Q: The target is 50S ribosomal protein L35Ae from green plants: MTKKENSPRLYVRAVVLGHKRGKSNVHEHTSLLQIENVQSKEDSKWYMGKRLVYIYKAKTLKNGSLYRSMWGRVTRPHGNTGVVRAKFKKNLPCTATGRRVRVFLYPSNI

The starting design is an 85-residue minibinder: SKRKEDEFVIEVIEKVEADDEDVAEVIIEKFEEAIENGLADSPEFQKLAEKLKKLDPKDNEEVFEAFMEFVEEMIDEMEEEDEDE

How does it sit on the target?

A: Every structure and outcome here is predicted, and none comes from measurement. The binder lays helices 1 and 4 across the target's strands and neighbouring loops. On helix 1, Ile13 rests against target Tyr11, Ile55, Arg102 and Phe104. On helix 4, Phe64 nestles among target Pro8, Arg9, Leu10 and Tyr106. Binder Val9, Val71, Met74 and Ile75 surround target Trp71, while binder Glu17 and Glu72 pair with target arginines.

Q: Each round mutates the parent sequence, the best binder so far. Would you keep or drop a variant with Glu65 to Met and Ile75 to Met?

A: Drop it; predicted binding suffers badly. In the parent, Glu65 lies against target Tyr106 and Pro107 and hydrogen-bonds to the Ser108 backbone, while Ile75 touches target Arg51 and Trp71. The variant has no reliable placement, so the cost of each mutation is unclear.

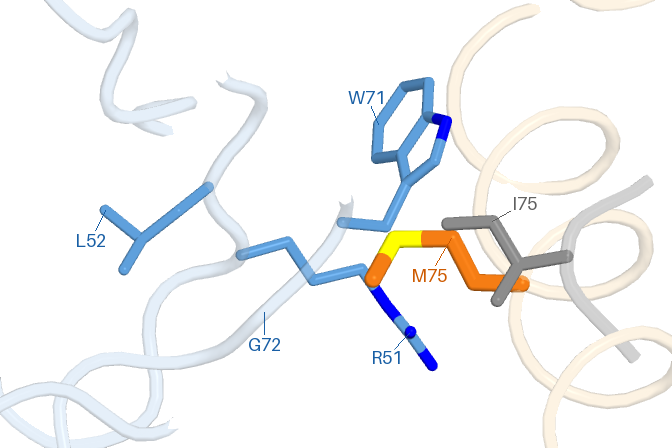
Ile75 to Met beside target Arg51, Leu52, Trp71 and Gly72, with the old side chain gray, the new one orange and target residues blue. Only one of the repeated predictions is pictured each time, with dashes for its possible hydrogen bonds; only those that persist from model to model count as bonds in the text.

Q: Do Asp6 to Ser and Glu61 to Leu push affinity up or down?

A: Far down, in the prediction. The parent's Asp6 hydrogen-bonds to target Ser69, and its Glu61 leans on target Tyr106. Removing two acids may weaken attraction to this basic surface, but the variant's position is too uncertain to tell.

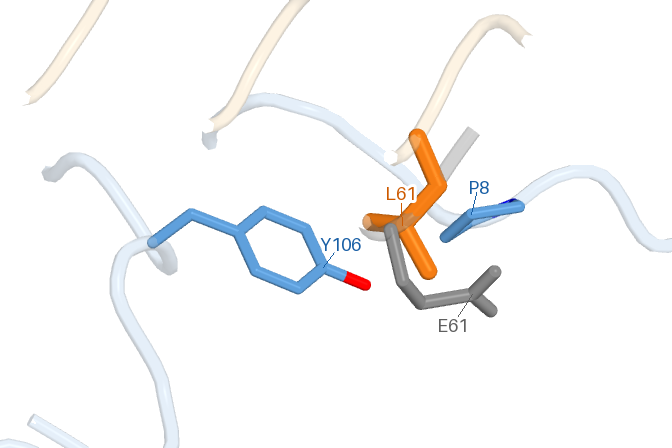
Glu61 to Leu near target Pro8 and Tyr106.

Q: Rate Glu17 to Asp, Val23 to Met and Asn60 to Ile as positive, negative or null for affinity.

A: Positive, by prediction, so this becomes the parent sequence. The shorter Asp17 keeps the hydrogen bond to target Tyr11 and the salt bridge to Arg102, and adds a bridge to Arg13. Met23, on helix 2, reaches target Arg9 and Tyr11 as well as Leu10. Ile60 offers target Pro8 a greasier partner, and binder Glu61 gains contact with that proline and a hydrogen bond to target Tyr106. Any of the three mutations could be responsible.

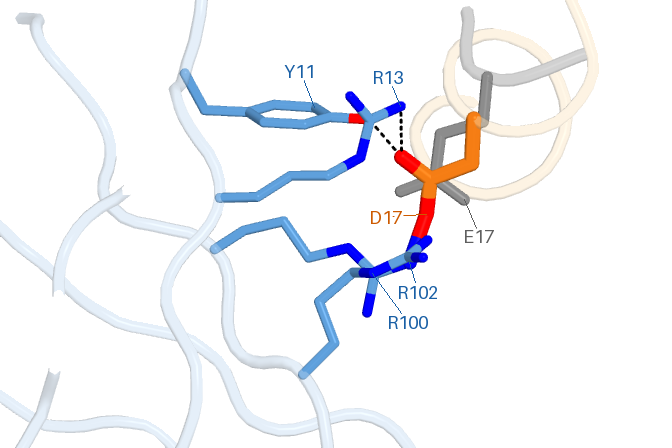
Glu17 to Asp among target Tyr11, Arg13, Arg100 and Arg102.

Q: Would you keep Asp22 to Ser, Glu72 to Asp and Glu85 to Asp?

A: Drop them; modelled binding is much worse, with no dependable pose. In the parent, Glu72 bridges target Arg51 and Arg73, Glu85 pairs with target Lys90, and the loop residue Asp22 has no lasting partner. Shorter acids might reach less well, but this round cannot single out a cause.

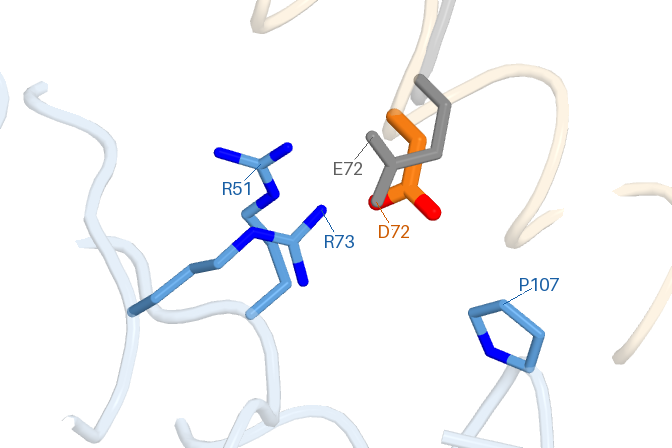
Glu72 to Asp, laid onto the parent's pose, near target Arg51, Arg73 and Pro107.

Q: Which way do Ile75 to Lys and Glu85 to Gln move affinity?

A: Down, as computed. Lys75 still touches target Arg51 and Trp71, but binder Met74 leaves that tryptophan, and Gln85 gives up the salt bridge to target Lys90. A positive charge beside an arginine may add to the cost.

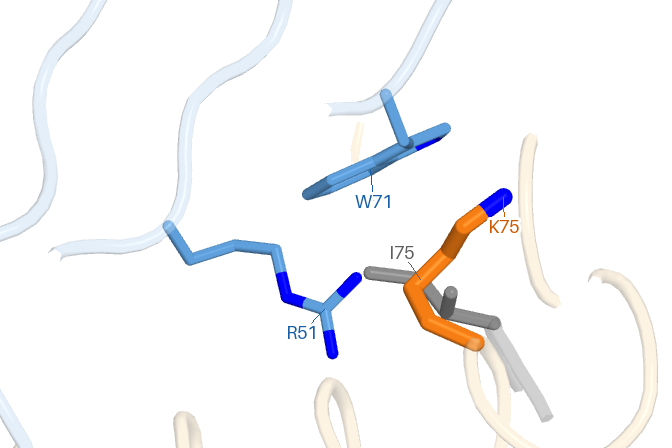
Ile75 to Lys beside target Arg51 and Trp71.

Q: How do you rate Ile10 to Trp with Glu79 to Ala?

A: Strongly negative for predicted affinity. Ile10 fits against target Ile55, Tyr67 and Ser69, whereas the tryptophan misses Ser69. Ala79 only grazes target Lys89, where the glutamate rests. Binder Arg3 gains contacts with target Asn63 and Gly64, but binder Asp6 and Glu61 lose hydrogen bonds, suggesting that the bulky ring may disturb the fit.

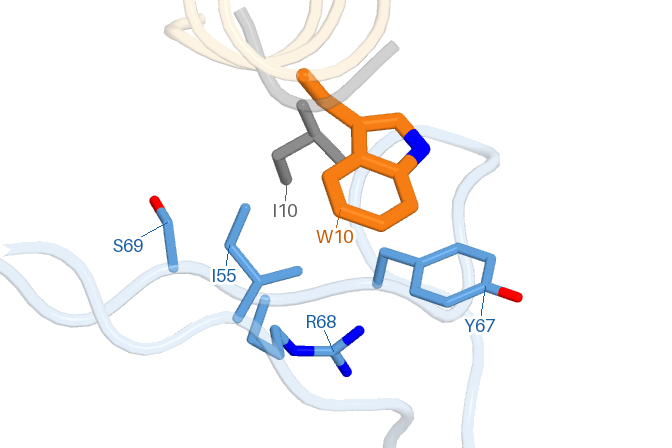
Ile10 to Trp against target Ile55, Tyr67, Arg68 and Ser69.

Q: Keep or drop Asp22 to Asn with Ile75 to Arg?

A: Drop it; binding is expected to suffer. Position 22 stays without a steady partner, and Arg75 still meets target Arg51 and Trp71. As with lysine, though, binder Met74 loses that tryptophan, and here Ile13 also loses target Tyr11. Positive charge seems a poor match for this patch.

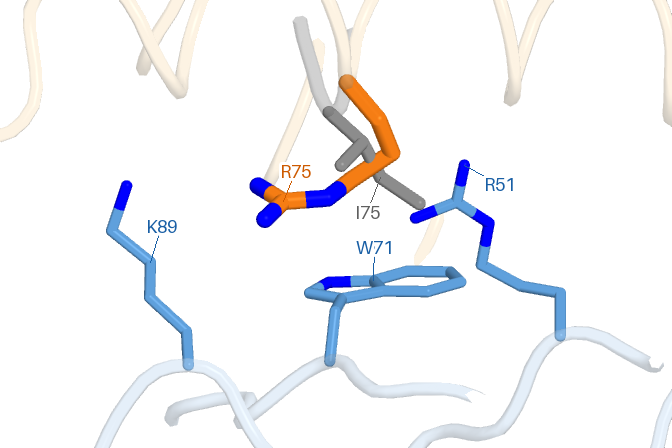
Ile75 to Arg near target Arg51, Trp71 and Lys89.

Q: Does affinity go up or down with Ile13 to Lys and Asp17 to Ala?

A: Sharply down, by prediction, and no trustworthy pose emerges. Lysine puts a charge where Ile13 meets target Ile55 and Phe104, and alanine cannot make Asp17's salt bridges to target Arg13 and Arg102. Either could plausibly undo helix 1's grip.

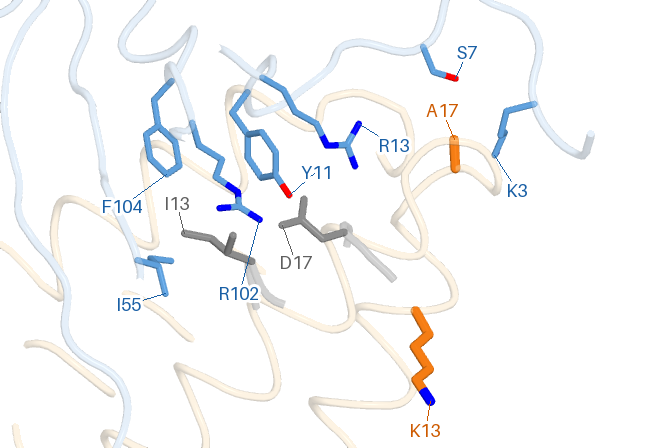
Ile13 to Lys and Asp17 to Ala, laid onto the parent's pose, near target Tyr11, Arg13, Ile55, Arg102 and Phe104.

Q: Rate Glu61 to Lys, Phe64 to Leu and Glu65 to Leu.

A: Very negative in the modelling, which cannot place the variant with confidence. All three parent residues touch target Tyr106, and the glutamates hydrogen-bond to target Tyr106 and Ser108. Reversing one charge, removing another and losing an aromatic ring probably strips too much from one patch.

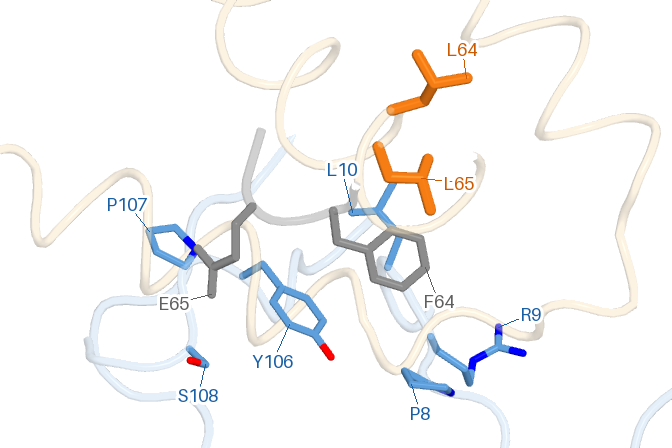
Glu65 to Leu and Phe64 to Leu, laid onto the parent's pose, by target Pro8, Arg9, Leu10, Tyr106, Pro107 and Ser108.

Q: Would you keep Glu7 to Gln, Phe64 to His and Ile75 to Met?

A: Drop them; computed binding falls a long way. Gln7 gains hydrogen bonds to target Ser65 and the Tyr67 backbone, and Met75 keeps isoleucine's partners. However, His64 loses target Pro8, and binder Glu61 and Glu65 each lose a hydrogen bond. The smaller, more polar ring may fill this site less well.

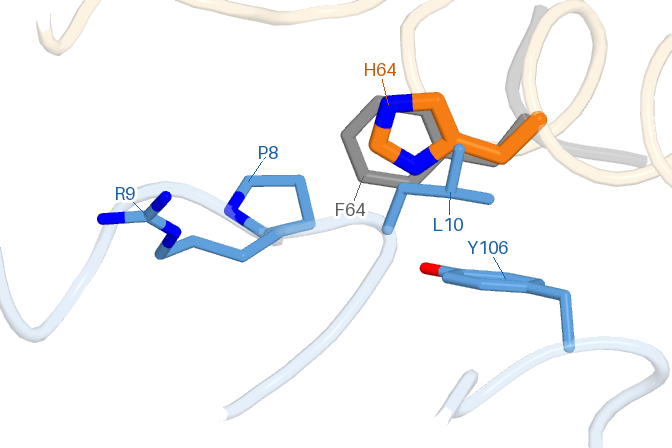
Phe64 to His among target Pro8, Arg9, Leu10 and Tyr106.

Q: Do Val9 to Tyr and Ile75 to Trp raise or lower affinity?

A: They lower predicted affinity greatly. Val9 and Ile75 both lie against target Trp71 in the parent. Two large rings might crowd it, though without a credible pose that remains a guess.

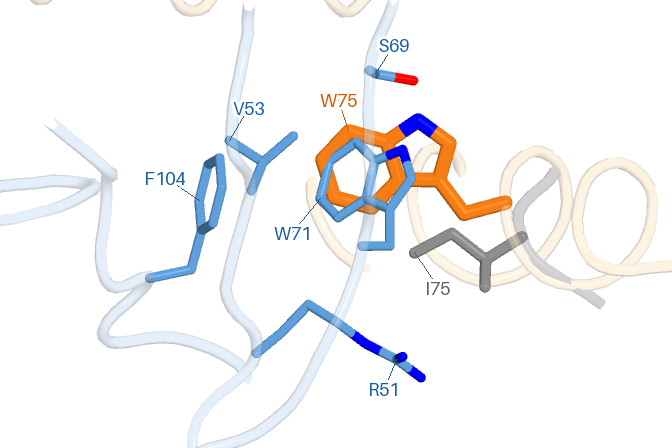
Ile75 to Trp, laid onto the parent's pose, near target Arg51, Val53, Ser69, Trp71 and Phe104.

Q: Positive, negative or null for Val9 to Trp, Glu14 to Asp and Glu72 to Tyr?

A: Heavily negative, as modelled, with no settled placement. The parent's Glu14 only brushes target Ile55 and Tyr67. Likelier causes are the added bulk beside target Trp71 and the loss of the charge that pairs with target Arg51 and Arg73.

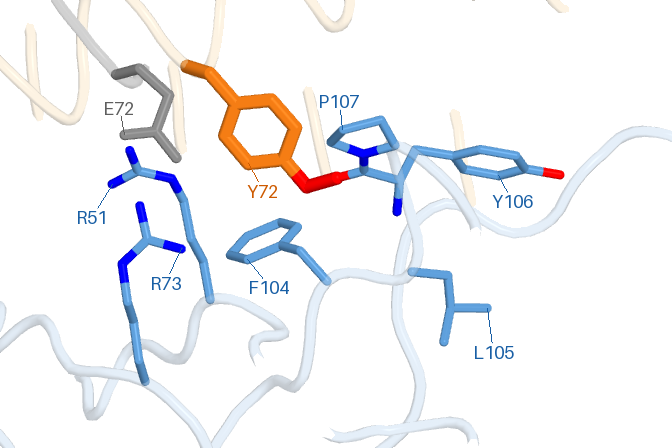
Glu72 to Tyr near target Arg51, Arg73, Phe104 and Tyr106.

Q: Keep or drop Ser1 to Pro with Asp17 to Ser?

A: Drop it; predicted binding is far poorer. Pro1 merely skims target Asn63. Ser17 hydrogen-bonds to target Tyr11 and Arg102 but cannot form aspartate's salt bridges, and binder Ile13, Met23 and Glu61 lose contacts while Met68 and Glu72 gain some. This suggests that position 17 needs charge as well as hydrogen bonding.

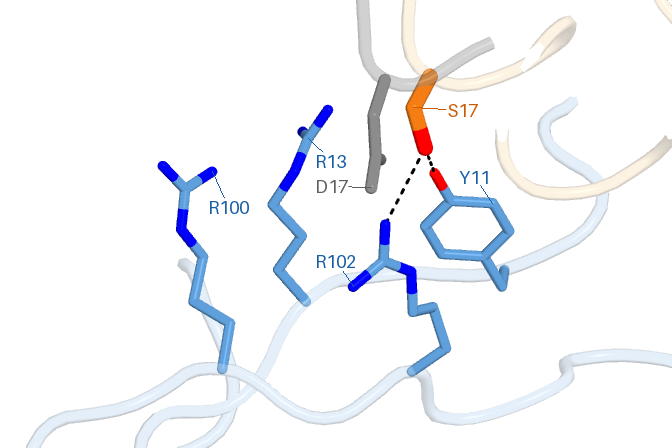
Asp17 to Ser among target Tyr11, Arg13, Arg100 and Arg102.

Q: In which direction do Glu72 to Asp and Glu83 to Ala push affinity?

A: Neither, it seems from the prediction, so the parent sequence stays. Asp72 holds target Arg51 but releases Arg73, and position 83 has no steady contact either way. Since the shorter acid is tolerated here, its earlier poor showing probably involves the mutations that accompany it there.

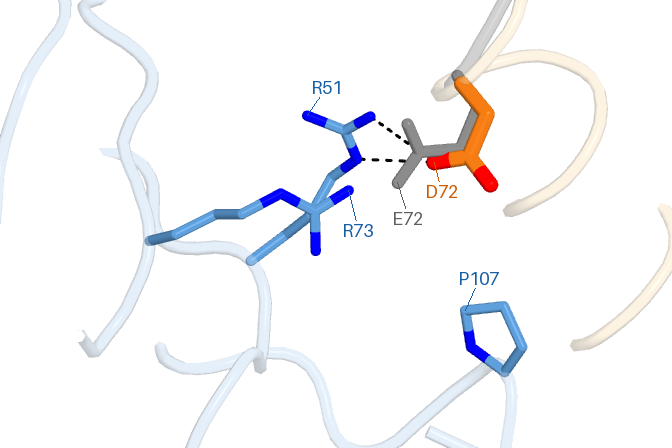
Glu72 to Asp beside target Arg51, Arg73 and Pro107.

Q: Rate Glu14 to Leu with Met23 to Pro.

A: Positive for computed affinity, and both are carried forward. Leu14 settles against target Tyr67, which glutamate hardly reaches. Pro23 trades methionine's contacts with target Arg9, Leu10 and Tyr11 for a light touch on Leu10. The new hydrophobic contact may outweigh that loss, but neither mutation is tried alone.

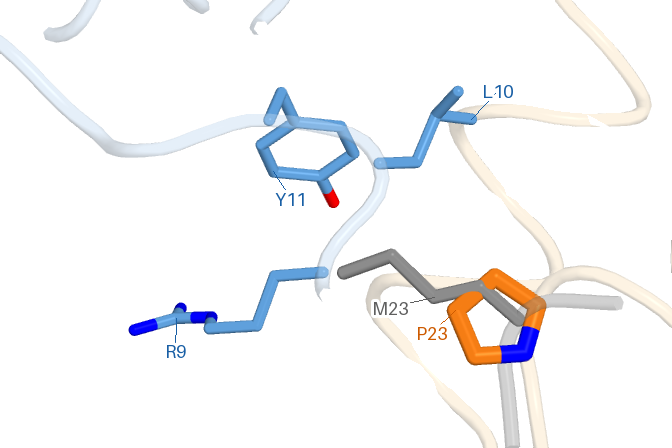
Met23 to Pro near target Arg9, Leu10 and Tyr11.

Q: Would you keep Glu65 to Asp with Asp84 to Glu?

A: Either way; predicted binding hardly shifts, and the parent sequence stands. Asp65 pulls back from target Tyr106, Pro107 and Ser108, losing the backbone hydrogen bond, and Glu84 gives up a faint touch on target Lys90. Glu65's contacts therefore look dispensable, at least while an acid remains.

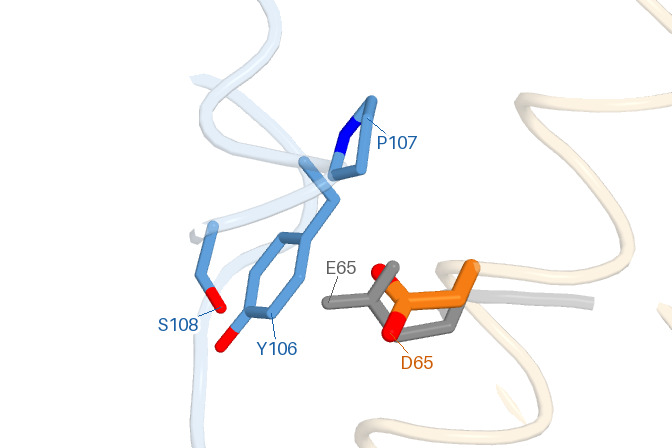
Glu65 to Asp beside target Tyr106, Pro107 and Ser108.

Q: Up or down for Val9 to Leu and Phe64 to Ser?

A: Steeply down, in the prediction. Ser64 retains target Tyr106 but loses Pro8, Arg9 and Leu10. Leu9 scarcely meets target Trp71, valine's partner, and binder Met74 leaves it too. Both hydrophobic patches appear to loosen.

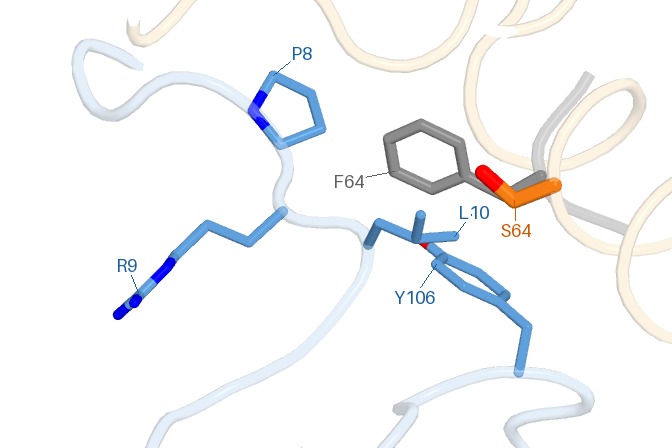
Phe64 to Ser among target Pro8, Arg9, Leu10 and Tyr106.

Q: How do you rate Asp19 to Ser with Val71 to Ile?

A: Positive for expected affinity, making this the parent sequence. With one more carbon, binder Ile71 keeps target Trp71 and also reaches Phe104. The loop position 19 has no steady contact before or after, so fuller packing is the likelier explanation, though serine could contribute.

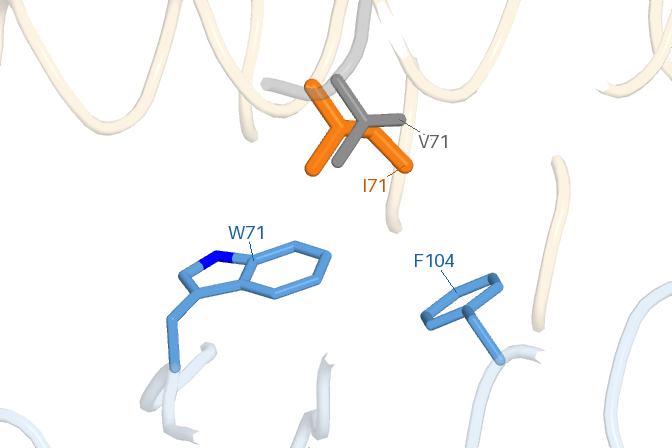
Val71 to Ile against target Trp71 and Phe104.

Q: Keep or drop Lys2 to Leu with Glu61 to Ile?

A: Drop it; modelled binding suffers greatly. Position 2 has no steady partner in either version. Ile61 still touches target Pro8 and Tyr106 but cannot hydrogen-bond to the tyrosine. The binder shifts, gaining contacts at target Arg51 and Trp71, while its Ile13 leaves target Tyr11 and its Ile60 leaves Pro8. Glu61 may help hold the helices in position.

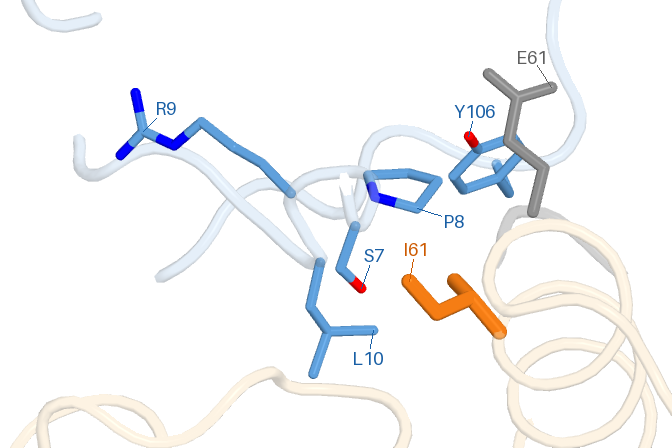
Glu61 to Ile, with the old binder laid onto the new pose, near target Ser7, Pro8, Arg9, Leu10 and Tyr106.

Q: Which design comes out best overall?

A: This one: SKRKEDEFVIEVILKVDASDEDPAEVIIEKFEEAIENGLADSPEFQKLAEKLKKLDPKDIEEVFEAFMEFIEEMIDEMEEEDEDE

It carries Glu14 to Leu, Glu17 to Asp, Asp19 to Ser, Val23 to Pro, Asn60 to Ile and Val71 to Ile. It is predicted to bind far better than the starting design, with a confidently modelled interface.

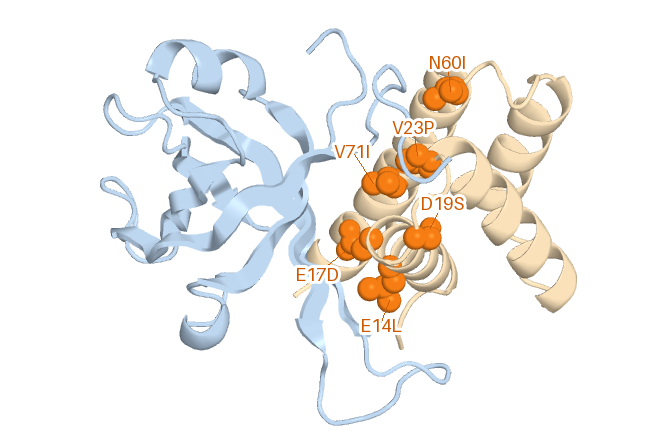
The final complex, with the target pale blue, the binder pale orange and side chains that differ from the start as orange spheres.

Q: What does this target want from a binder?

A: The predictions favor a hydrophobic face edged with acids, although mutations always come in groups, so each preference is an inference. On helix 1, that means aliphatic side chains at 10, 13 and 14 to cover target Tyr11, Ile55 and Tyr67. On helix 4, it means Phe64 between target Pro8, Leu10 and Tyr106, with Ile60 nearby. Around target Trp71, it means moderately sized nonpolar residues such as binder Val9, Ile71, Met74 and Ile75.

Acids are favored at binder positions 17 and 72, facing target arginines, and at 61, facing target Tyr106. Either acid seems acceptable at 65 and 72. The predictions argue against positive charge at 13 or 75, large rings at 9, 10 or 75, anything smaller in place of Phe64, and removing the charge at 17 or 61.